The starting design is a 124-residue nanobody, and the model finds no confident way to seat it on its target, the RNA polymerase sigma factor SigB from Bacillota (the sequence may be just one domain). All structures and binding changes here are computed predictions, not measurements.

Target sequence: MSSASNKQLELWRQYTDTKNPAIKEQLIIEYSNIVKYIAGRLSIYFGSNVEYDDLIGYGIFGLIDAIEKFDINKGVKFETYASLRIRGSIIDSIRELDWVPSP

Starting nanobody: DVQLVESGGGLVHPGGSLRLSCAASGRTSSLKVAGWFRQAPGKDREFVAAILLGRSNTYYADSVQGRFTISRDNDKNSVYLQMNSLKPEDTAVYYCAAAKSLAFFLSAKNYGYWGRGTQVTVSS

The predicted pose of the binder on its target:
């Protein structure tokens, strides 16, 4: 693949122009490995208190928020921006679970 | 194993309100997410709203944000869609769906359990 991001750039162009939910879904799939990576690291940190698949779901909320708010014209890599929002979403979700008594 | 039964559809004027219900029965304890999808004639089925059954986090399609509210009642194993400020473009068959995985909960293919659908018609 030339310019390692041609598919990503085209998806971003289409999404920015239309806000099409189908394109948003493709962007989620395209960047899902970031969610898997962050969830995996946090799964180790939180241990057996949470299921890995749940961290993925919480991270997907963060990824969606990042996609909806990202400005491709600001010169920041999406992956950097998204990583912050994904991690924050997972941590915030876990803190709400900690309000519930654990064994 | 899991069965979903929808109710509450009907005919309503623009600006009106309607509440859809989805009663779940069977082995529901393994479900992680429930949602609503809709399909207008000649169009693809589209995501409307989802609720995560562990934490009750909610997510809405942009087209319904601020007008629709998804909620649940664990005692009745039920999920609801309150639809306010209805528009003619909301006319569709609405499907309740549920899944055992939170991953990709915006995608219809993630959902293994579906209701038969209920018609919502918004017309003058």
């Amino acid at each position: 693949m030339s310019s390692a991001s041609n598919k990503q750039l085209e998806l971003w162009r289409q999404y920015t122009d239309t806000k099409n939910p189908a394109i948003k879904e493709q962007l989620i799939i395209e960047y899902s490995n970031i969610v898997k990576y962050i969830a995996g690291r946090l799964s180790i940190y939180f241990g057996s208190n949470v299921e890995y698949d749940d961290l993925i779901g919480y991270g997907i909320f963060g990824l969606i928020d990042a996609i909806e708010k990202f400005d491709i014209n600001k010169g920041v890599k999406f992956e950097t921006y998204a990583s912050l929002r994904i991690r924050g979403s997972i941590i915030d979700s876990i803190r709400e679970l900690d309000w519930v008594p654990s064994p | 194993d899991v069965q979903l039964v929808e109710s509450g559809g009907g005919l309503v004027h623009p600006g009106g309100s309607l509440r859809l219900s989805c009663a779940a029965s069977g082995r529901t304890s393994s479900l992680k997410v429930a949602g609503w999808f809709r399909q207008a004639p000649g169009k693809d089925r589209e995501f409307v709203a989802a609720i995560l059954l562990g934490r009750s986090n909610t997510y809405y399609a942009d087209s319904v944000q601020g007008r629709f509210t998804i909620s649940r009642d664990n005692d009745k194993n039920s999920v609801y869609l309150q639809m306010n400020s209805l528009k003619p473009e909301d006319t569709a068959v609405y499907y309740c769906a549920a899944a055992k995985s939170l991953a990709f909960f915006l995608s219809a293919k993630n959902y293994g359990y579906w209701g038969r659908g209920t018609q919502v018609t918004v017309s003058s």

Numbering is sequential along each chain, not by an antibody scheme, and residues are the nanobody's unless marked as the target's. Each mutant is made from and compared with the parent sequence, the best design so far.

Is Leu102Asp, in CDR3, predicted to be a gain-of-affinity substitution?

Result: No, it reduces predicted affinity. A greasy side chain becomes a short, charged one, but neither version has a reliable pose, so contacts cannot explain the loss. The starting design remains the parent sequence.

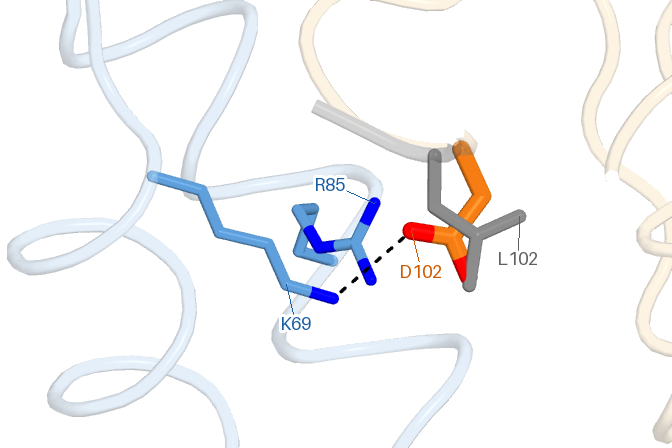
Leu102Asp with target Lys69 and Arg85, the old binder laid onto the new pose; in close-ups the old side chain is gray, the new one orange and the target's residues blue. Throughout, dashed lines are the polar contacts of just the one model drawn; the text follows the consensus of the predictions, so the two can differ.

Does the CDR2 mutant Gly54Lys/Asn57Arg lose affinity for the target in the model?

Result: No, it gains predicted affinity, and both substitutions are carried forward. A defined pose emerges, with Arg57 lying against target Phe61 and hydrogen bonding to target Ser93, while Lys54 grazes target Asp54. Added positive charge plausibly suits this acid-rich surface, though neither substitution can be credited alone.

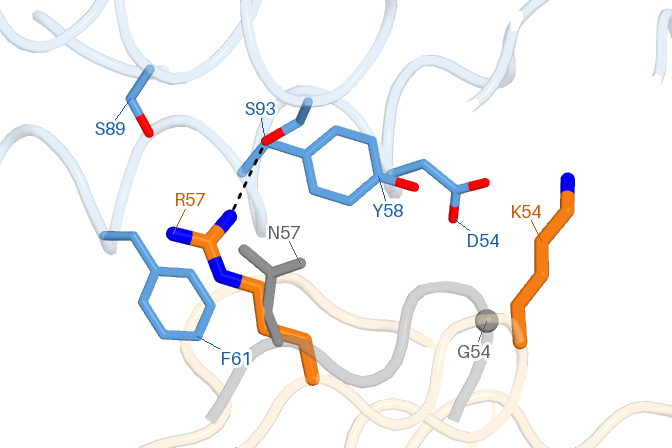
Gly54Lys/Asn57Arg with target Asp54, Tyr58, Phe61, Ser89 and Ser93.

What is the expected effect of Arg55Leu, in CDR2, on binding?

Result: It is expected to enhance binding, and it joins the parent sequence. Arginine rests only on target Leu97, whereas leucine nestles among target Tyr58, Ser93, Glu96 and Leu97. A branched nonpolar side chain seems to suit the ring and leucine lining this patch.

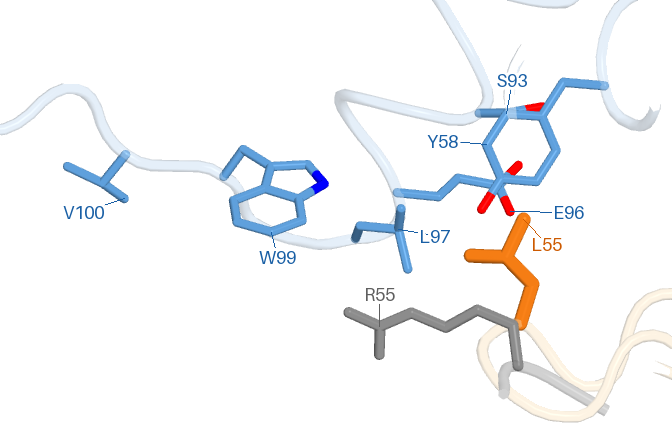
Arg55Leu with target Tyr58, Ser93, Glu96, Leu97, Trp99 and Val100.

Imagine a mutant that differs from the parent sequence only by Leu55Arg/Phe104Leu, in CDR2 and CDR3. How would its affinity compare?

Result: Predicted affinity is lower, so neither is kept. Arg55 now forms a salt bridge with target Glu96 and a hydrogen bond to target Ser93, but these do not rescue the pair. Leu104 touches only target Ile29, giving up phenylalanine's seat on target Ser32, Lys36, Ile56 and Ile60, and Leu102 leaves target Tyr58. The loss agrees with the earlier preference for Leu55, though either substitution may contribute.

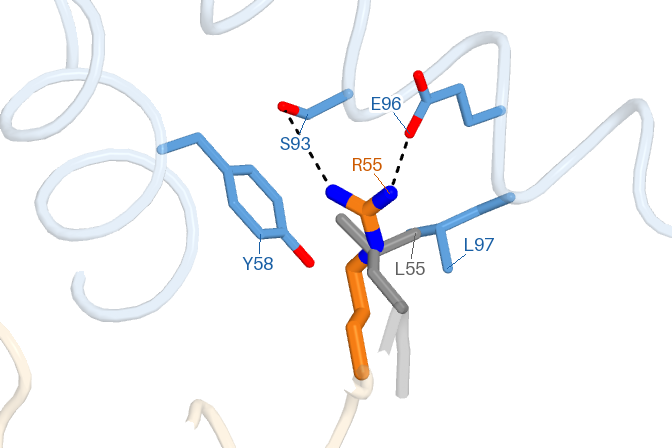
Leu55Arg with target Tyr58, Ser93, Glu96 and Leu97.

Does Leu55Pro/Arg57Glu, in CDR2, bring a predicted gain of affinity?

Result: No, predicted affinity falls sharply, and the mutant is dropped. Pro55 loses leucine's contact with target Ser93 and constrains the backbone. Glu57 still lies on target Phe61, but gives up the hydrogen bond to target Ser93 and puts negative charge beside target Glu96. Repulsion and poorer packing may both count.

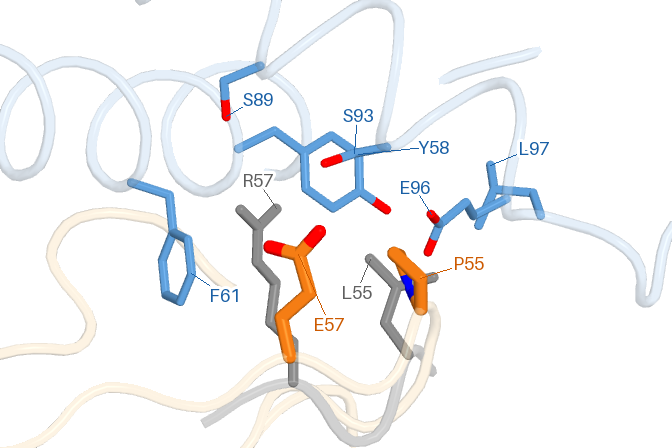
Leu55Pro/Arg57Glu with target Tyr58, Phe61, Ser89, Ser93, Glu96 and Leu97.

Is the Arg57Lys/Phe104Leu mutant predicted to lose affinity?

Result: No, predicted affinity is about preserved, and the parent sequence stands. Lysine, also long and positive, reproduces arginine's contacts with target Phe61 and Ser93. Leu104 merely brushes target Ile28 and Ile60, so phenylalanine's broader packing appears dispensable in this combination.

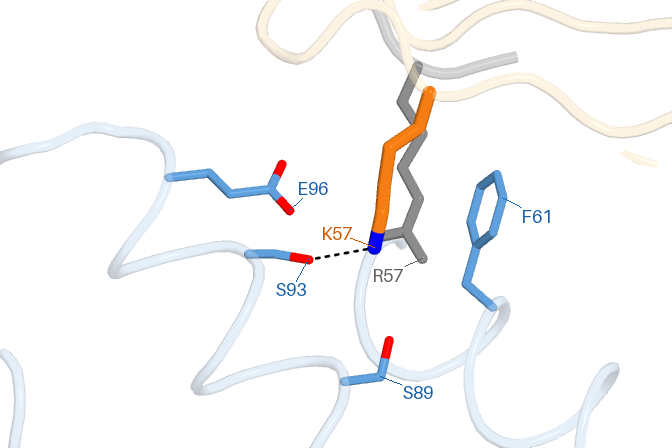
Arg57Lys with target Phe61, Ser89, Ser93 and Glu96.

In short, what should Phe105Trp, in CDR3, do to binding?

Result: It is expected to strengthen binding and is carried forward. Tryptophan keeps phenylalanine's contacts with target Gly57, Ile60 and Phe61, extends to target Ile64, and hydrogen bonds to the backbone of target Gly57. Its larger ring system and NH donor probably explain the gain, since a glycine leaves room to approach the target helix closely.

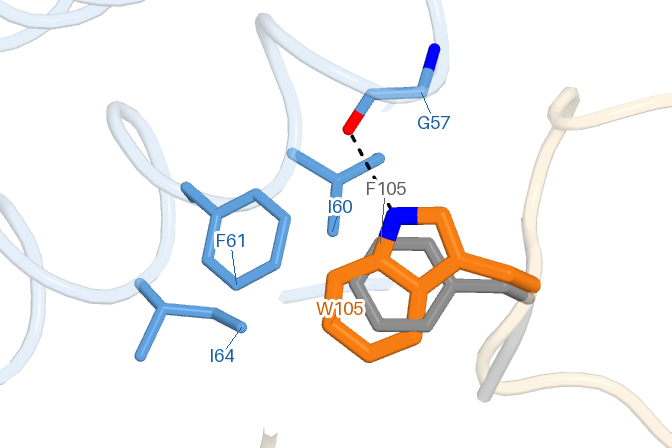
Phe105Trp with target Gly57, Ile60, Phe61 and Ile64.

Suppose the only difference is Leu102Pro/Phe104Leu, both in CDR3. How would affinity compare?

Result: Predicted affinity is roughly unchanged, and the pair is not adopted. Pro102 sits against target Asp53 and Asp54, where leucine meets target Asp54 and Tyr58. Leu104 makes only glancing contact with target Ser32 and Ile60. Elsewhere, Leu52 gains target Gly57 and Lys32 stops packing against target Asp54. The interface seems able to absorb smaller side chains at both positions.

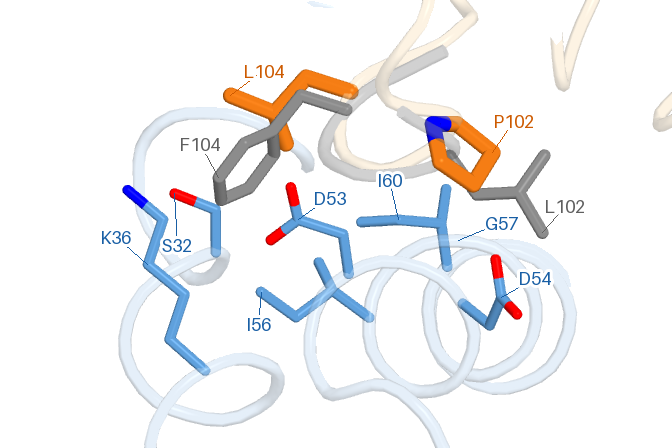
Leu102Pro/Phe104Leu with target Ser32, Lys36, Asp53, Asp54, Ile56, Gly57 and Ile60.

Is Leu52Trp/Leu102Ile, in CDR2 and CDR3, a gain-of-affinity pair in the model?

Result: No, it greatly reduces predicted affinity and is discarded. Trp52 keeps target Phe61 but loses target Tyr58, while Ile102 retains leucine's contacts and adds target Gly57. Lys54 leaves target Leu97 and Leu55 leaves target Ser93, although Arg57 gains a salt bridge with target Glu96. The bulky tryptophan may displace CDR2, but its effect is not isolated.

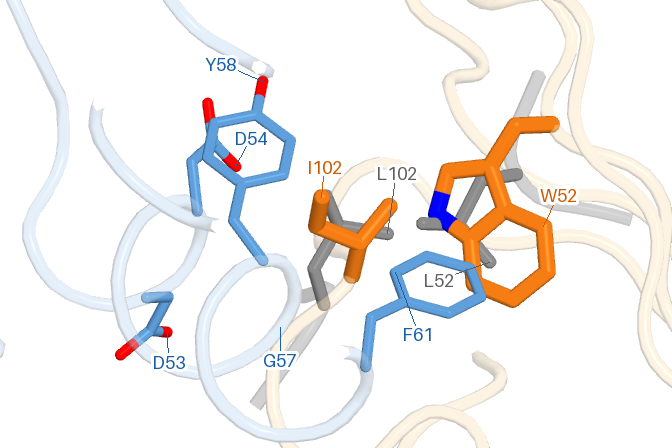
Leu52Trp/Leu102Ile with target Asp53, Asp54, Gly57, Tyr58 and Phe61.

Does the CDR3 mutant Phe104Leu/Trp105Phe lose predicted affinity?

Result: Yes, affinity is lost in the model, and the parent sequence is retained. Phe105 lacks tryptophan's hold on target Gly57 and Ile64, and Leu104 only skims target Ile28 and Ile60. Ser101 loses its hydrogen bond to target Asp53, and Ala103 leaves target Asp53 and Ile56. New salt bridges (Lys54 to target Asp54, Arg57 to target Glu96) and a hydrogen bond from Tyr59 to target Lys24 apparently cannot make up for the looser CDR3.

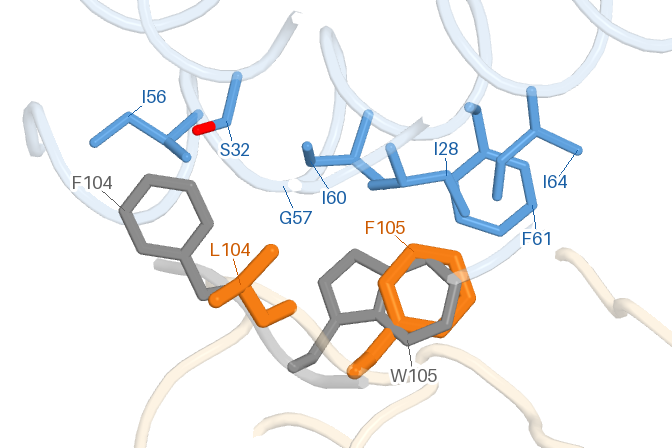
Phe104Leu/Trp105Phe with target Ile28, Ser32, Ile56, Gly57, Ile60, Phe61 and Ile64.

What effect is Arg57Ala/Leu102Phe, in CDR2 and CDR3, expected to have?

Result: It is expected to diminish binding greatly and is not kept. Alanine scarcely reaches target Phe61, on which arginine rests, and carries no charge. Phe102 keeps target Asp54 and Tyr58 and adds target Gly57, while Tyr59 gains a hydrogen bond to target Lys24. Losing the long, positive side chain is a plausible cause, though the added bulk at 102 could also matter.

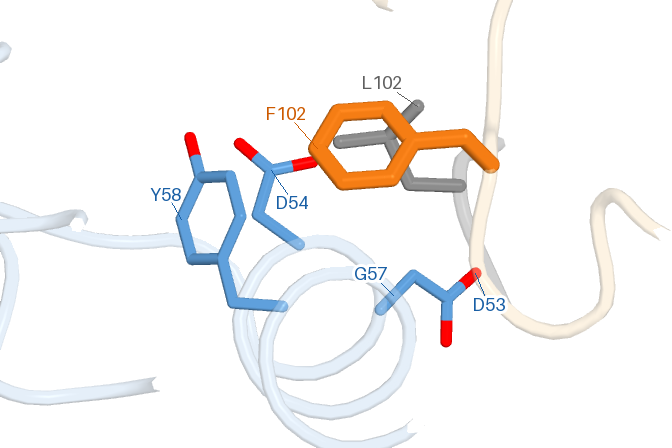
Leu102Phe with target Asp53, Asp54, Gly57 and Tyr58.

Picture the parent sequence with Leu52Met/Tyr59Ile in CDR2. How would its affinity compare?

Result: Predicted affinity is much lower, so the mutant is set aside. Methionine keeps leucine's contacts with target Tyr58 and Phe61, but Ile59 holds only target Phe61, losing tyrosine's reach to target Ile64. Arg57 gains a salt bridge with target Glu96, and Leu106 meets target Glu25. The missing ring and methionine's flexibility may both cost something, but the contacts hardly explain so large a drop.

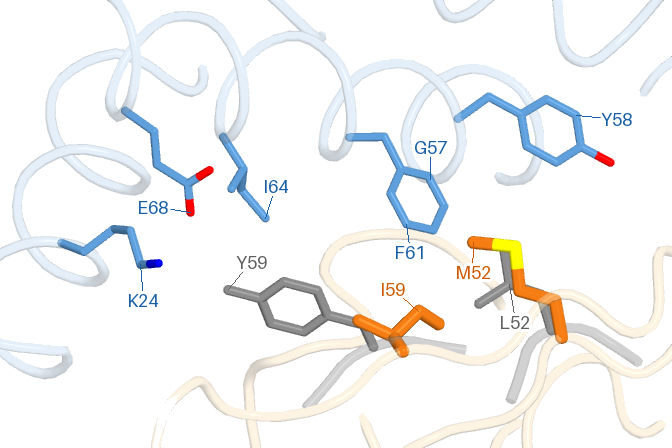
Leu52Met/Tyr59Ile with target Lys24, Gly57, Tyr58, Phe61, Ile64 and Glu68.

Does Lys32Tyr/Leu106Tyr, in CDR1 and CDR3, give a predicted gain of affinity?

Result: No, predicted affinity drops steeply, and neither is retained. Lys32 forms salt bridges with target Glu51 and Asp54, whereas uncharged tyrosine just grazes the latter. Tyr106 keeps target Ile28 and trades target Ile64 for target Ile29 and Ile60. Lys54 also leaves target Leu97, while Tyr59 hydrogen bonds to target Lys24. The lost charge pairing is the likeliest cause, though it is not tested alone.

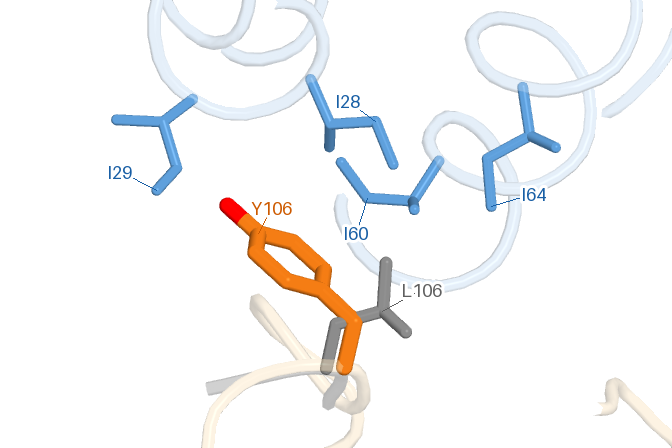
Leu106Tyr with target Ile28, Ile29, Ile60 and Ile64.

Does the CDR3 mutant Ala99Gly/Trp105Phe lose affinity in the model?

Result: Yes, much of its predicted affinity is lost, and the parent sequence stays. Phe105 again holds only target Ile60 and Phe61, without the backbone hydrogen bond or the reach to target Ile64. Neither alanine nor glycine at 99 touches the target consistently, so any effect there is probably indirect, perhaps through a floppier loop.

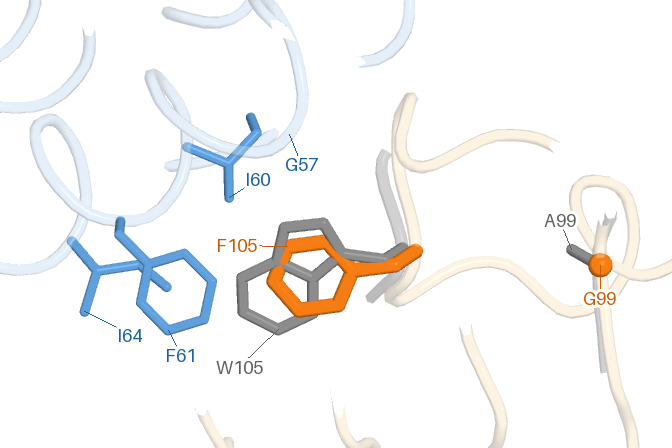
Ala99Gly/Trp105Phe with target Gly57, Ile60, Phe61 and Ile64.

What is the expected effect of Leu102Asp/Ser107Leu, both in CDR3?

Result: The pair is expected to enhance binding and enters the parent sequence. Serine at 107 has no lasting contact, whereas leucine lies against target Glu25 and Ile29. Asp102 loses target Tyr58 and sits beside the like-charged target Asp54, and Lys32 stops packing on that residue. However, Lys54 gains a salt bridge to it, and Ala103 forms a backbone-to-backbone hydrogen bond with target Gly57. The new packing may outweigh an awkward charge, but credit cannot be divided. The earlier loss with Leu102Asp alone, in a design without a reliable pose, says little about this setting.

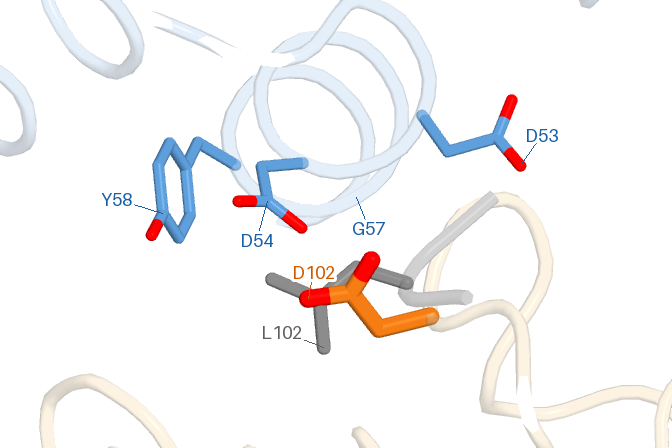
Leu102Asp with target Asp53, Asp54, Gly57 and Tyr58.

Imagine the mutant Leu55His/Ala103Phe, changed in CDR2 and CDR3. How would its affinity compare?

Result: Predicted affinity is far lower, and the pair is rejected. The more polar His55 hydrogen bonds to target Tyr58 but loses target Ser93. Phe103 still contacts target Asp53 and Ile56, but alanine's backbone hydrogen bond with target Gly57 disappears. A large ring may hold the loop away from the helix, although histidine may share the blame.

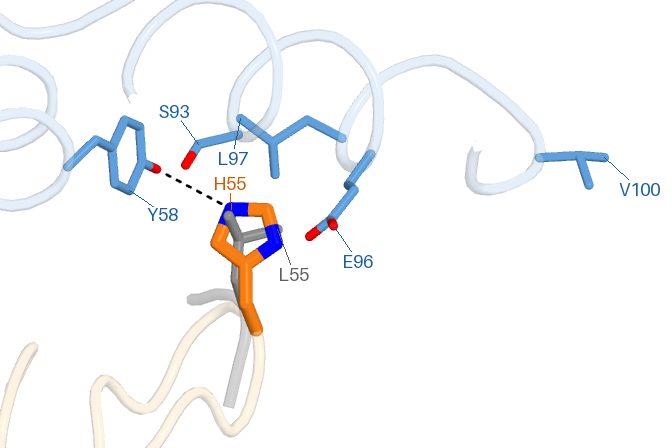
Leu55His with target Tyr58, Ser93, Glu96, Leu97 and Val100.

Is Thr58Ile, in CDR2, predicted to be a gain-of-affinity substitution?

Result: No, predicted affinity is essentially unchanged, and threonine stays. Both residues only brush target Phe61, so a more nonpolar side chain seems to have little to bury. Leu52 picks up target Gly57 without evident benefit.

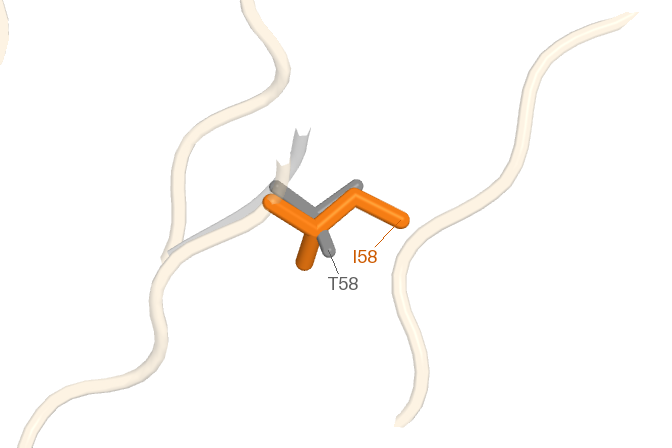
Thr58Ile, with no target residue close enough to be drawn.

The best design overall carries Gly54Lys/Arg55Leu/Asn57Arg/Leu102Asp/Phe105Trp/Ser107Leu. It has a confidently modelled interface and is predicted to bind far better than the start.

Final nanobody: DVQLVESGGGLVHPGGSLRLSCAASGRTSSLKVAGWFRQAPGKDREFVAAILLKLSRTYYADSVQGRFTISRDNDKNSVYLQMNSLKPEDTAVYYCAAAKSDAFWLLAKNYGYWGRGTQVTVSS

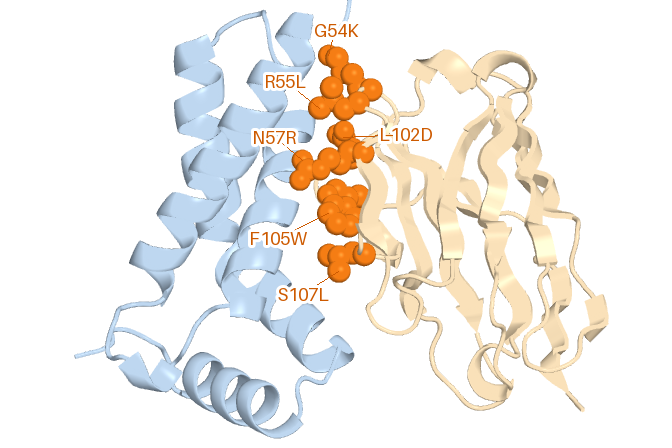
The whole final complex, with the target pale blue, the binder pale orange and side chains that differ from the start as orange spheres.

The predictions favor a binder that covers the nonpolar helical surface around target Gly57, Tyr58, Ile60, Phe61 and Ile64. The clearest preferences, each isolated by a single substitution, are tryptophan at 105, for packing and a backbone hydrogen bond, and leucine at 55, against target Tyr58 and Leu97. Evidence from paired substitutions supports keeping Leu52 and Tyr59 on target Phe61, a small residue at 103, and leucines at 106 and 107 on target Ile28 and Ile29. Phe104 packs broadly, though leucine is tolerated in some combinations, and isoleucine does as well as threonine at 58.

Around this core, the predictions favor long, positive side chains: Lys32 and Lys54 facing target Asp54, with Lys32 also reaching target Glu51, and arginine or lysine at 57 spanning target Phe61 and Ser93. Ser101 adds a hydrogen bond to target Asp53, and framework Asp62 pairs with target Lys24. Asp62 and Asp102 also lie near target acids, Glu68 and Asp54 respectively, so some like charge is tolerated.

They disfavor mutants with an acidic or tiny residue at 57, no charge at 32, large rings at 52 or 103, proline or polar residues at 55, or a smaller ring at 105, though most of these appear only in pairs. An extra salt bridge does not by itself raise predicted affinity when packing is lost elsewhere.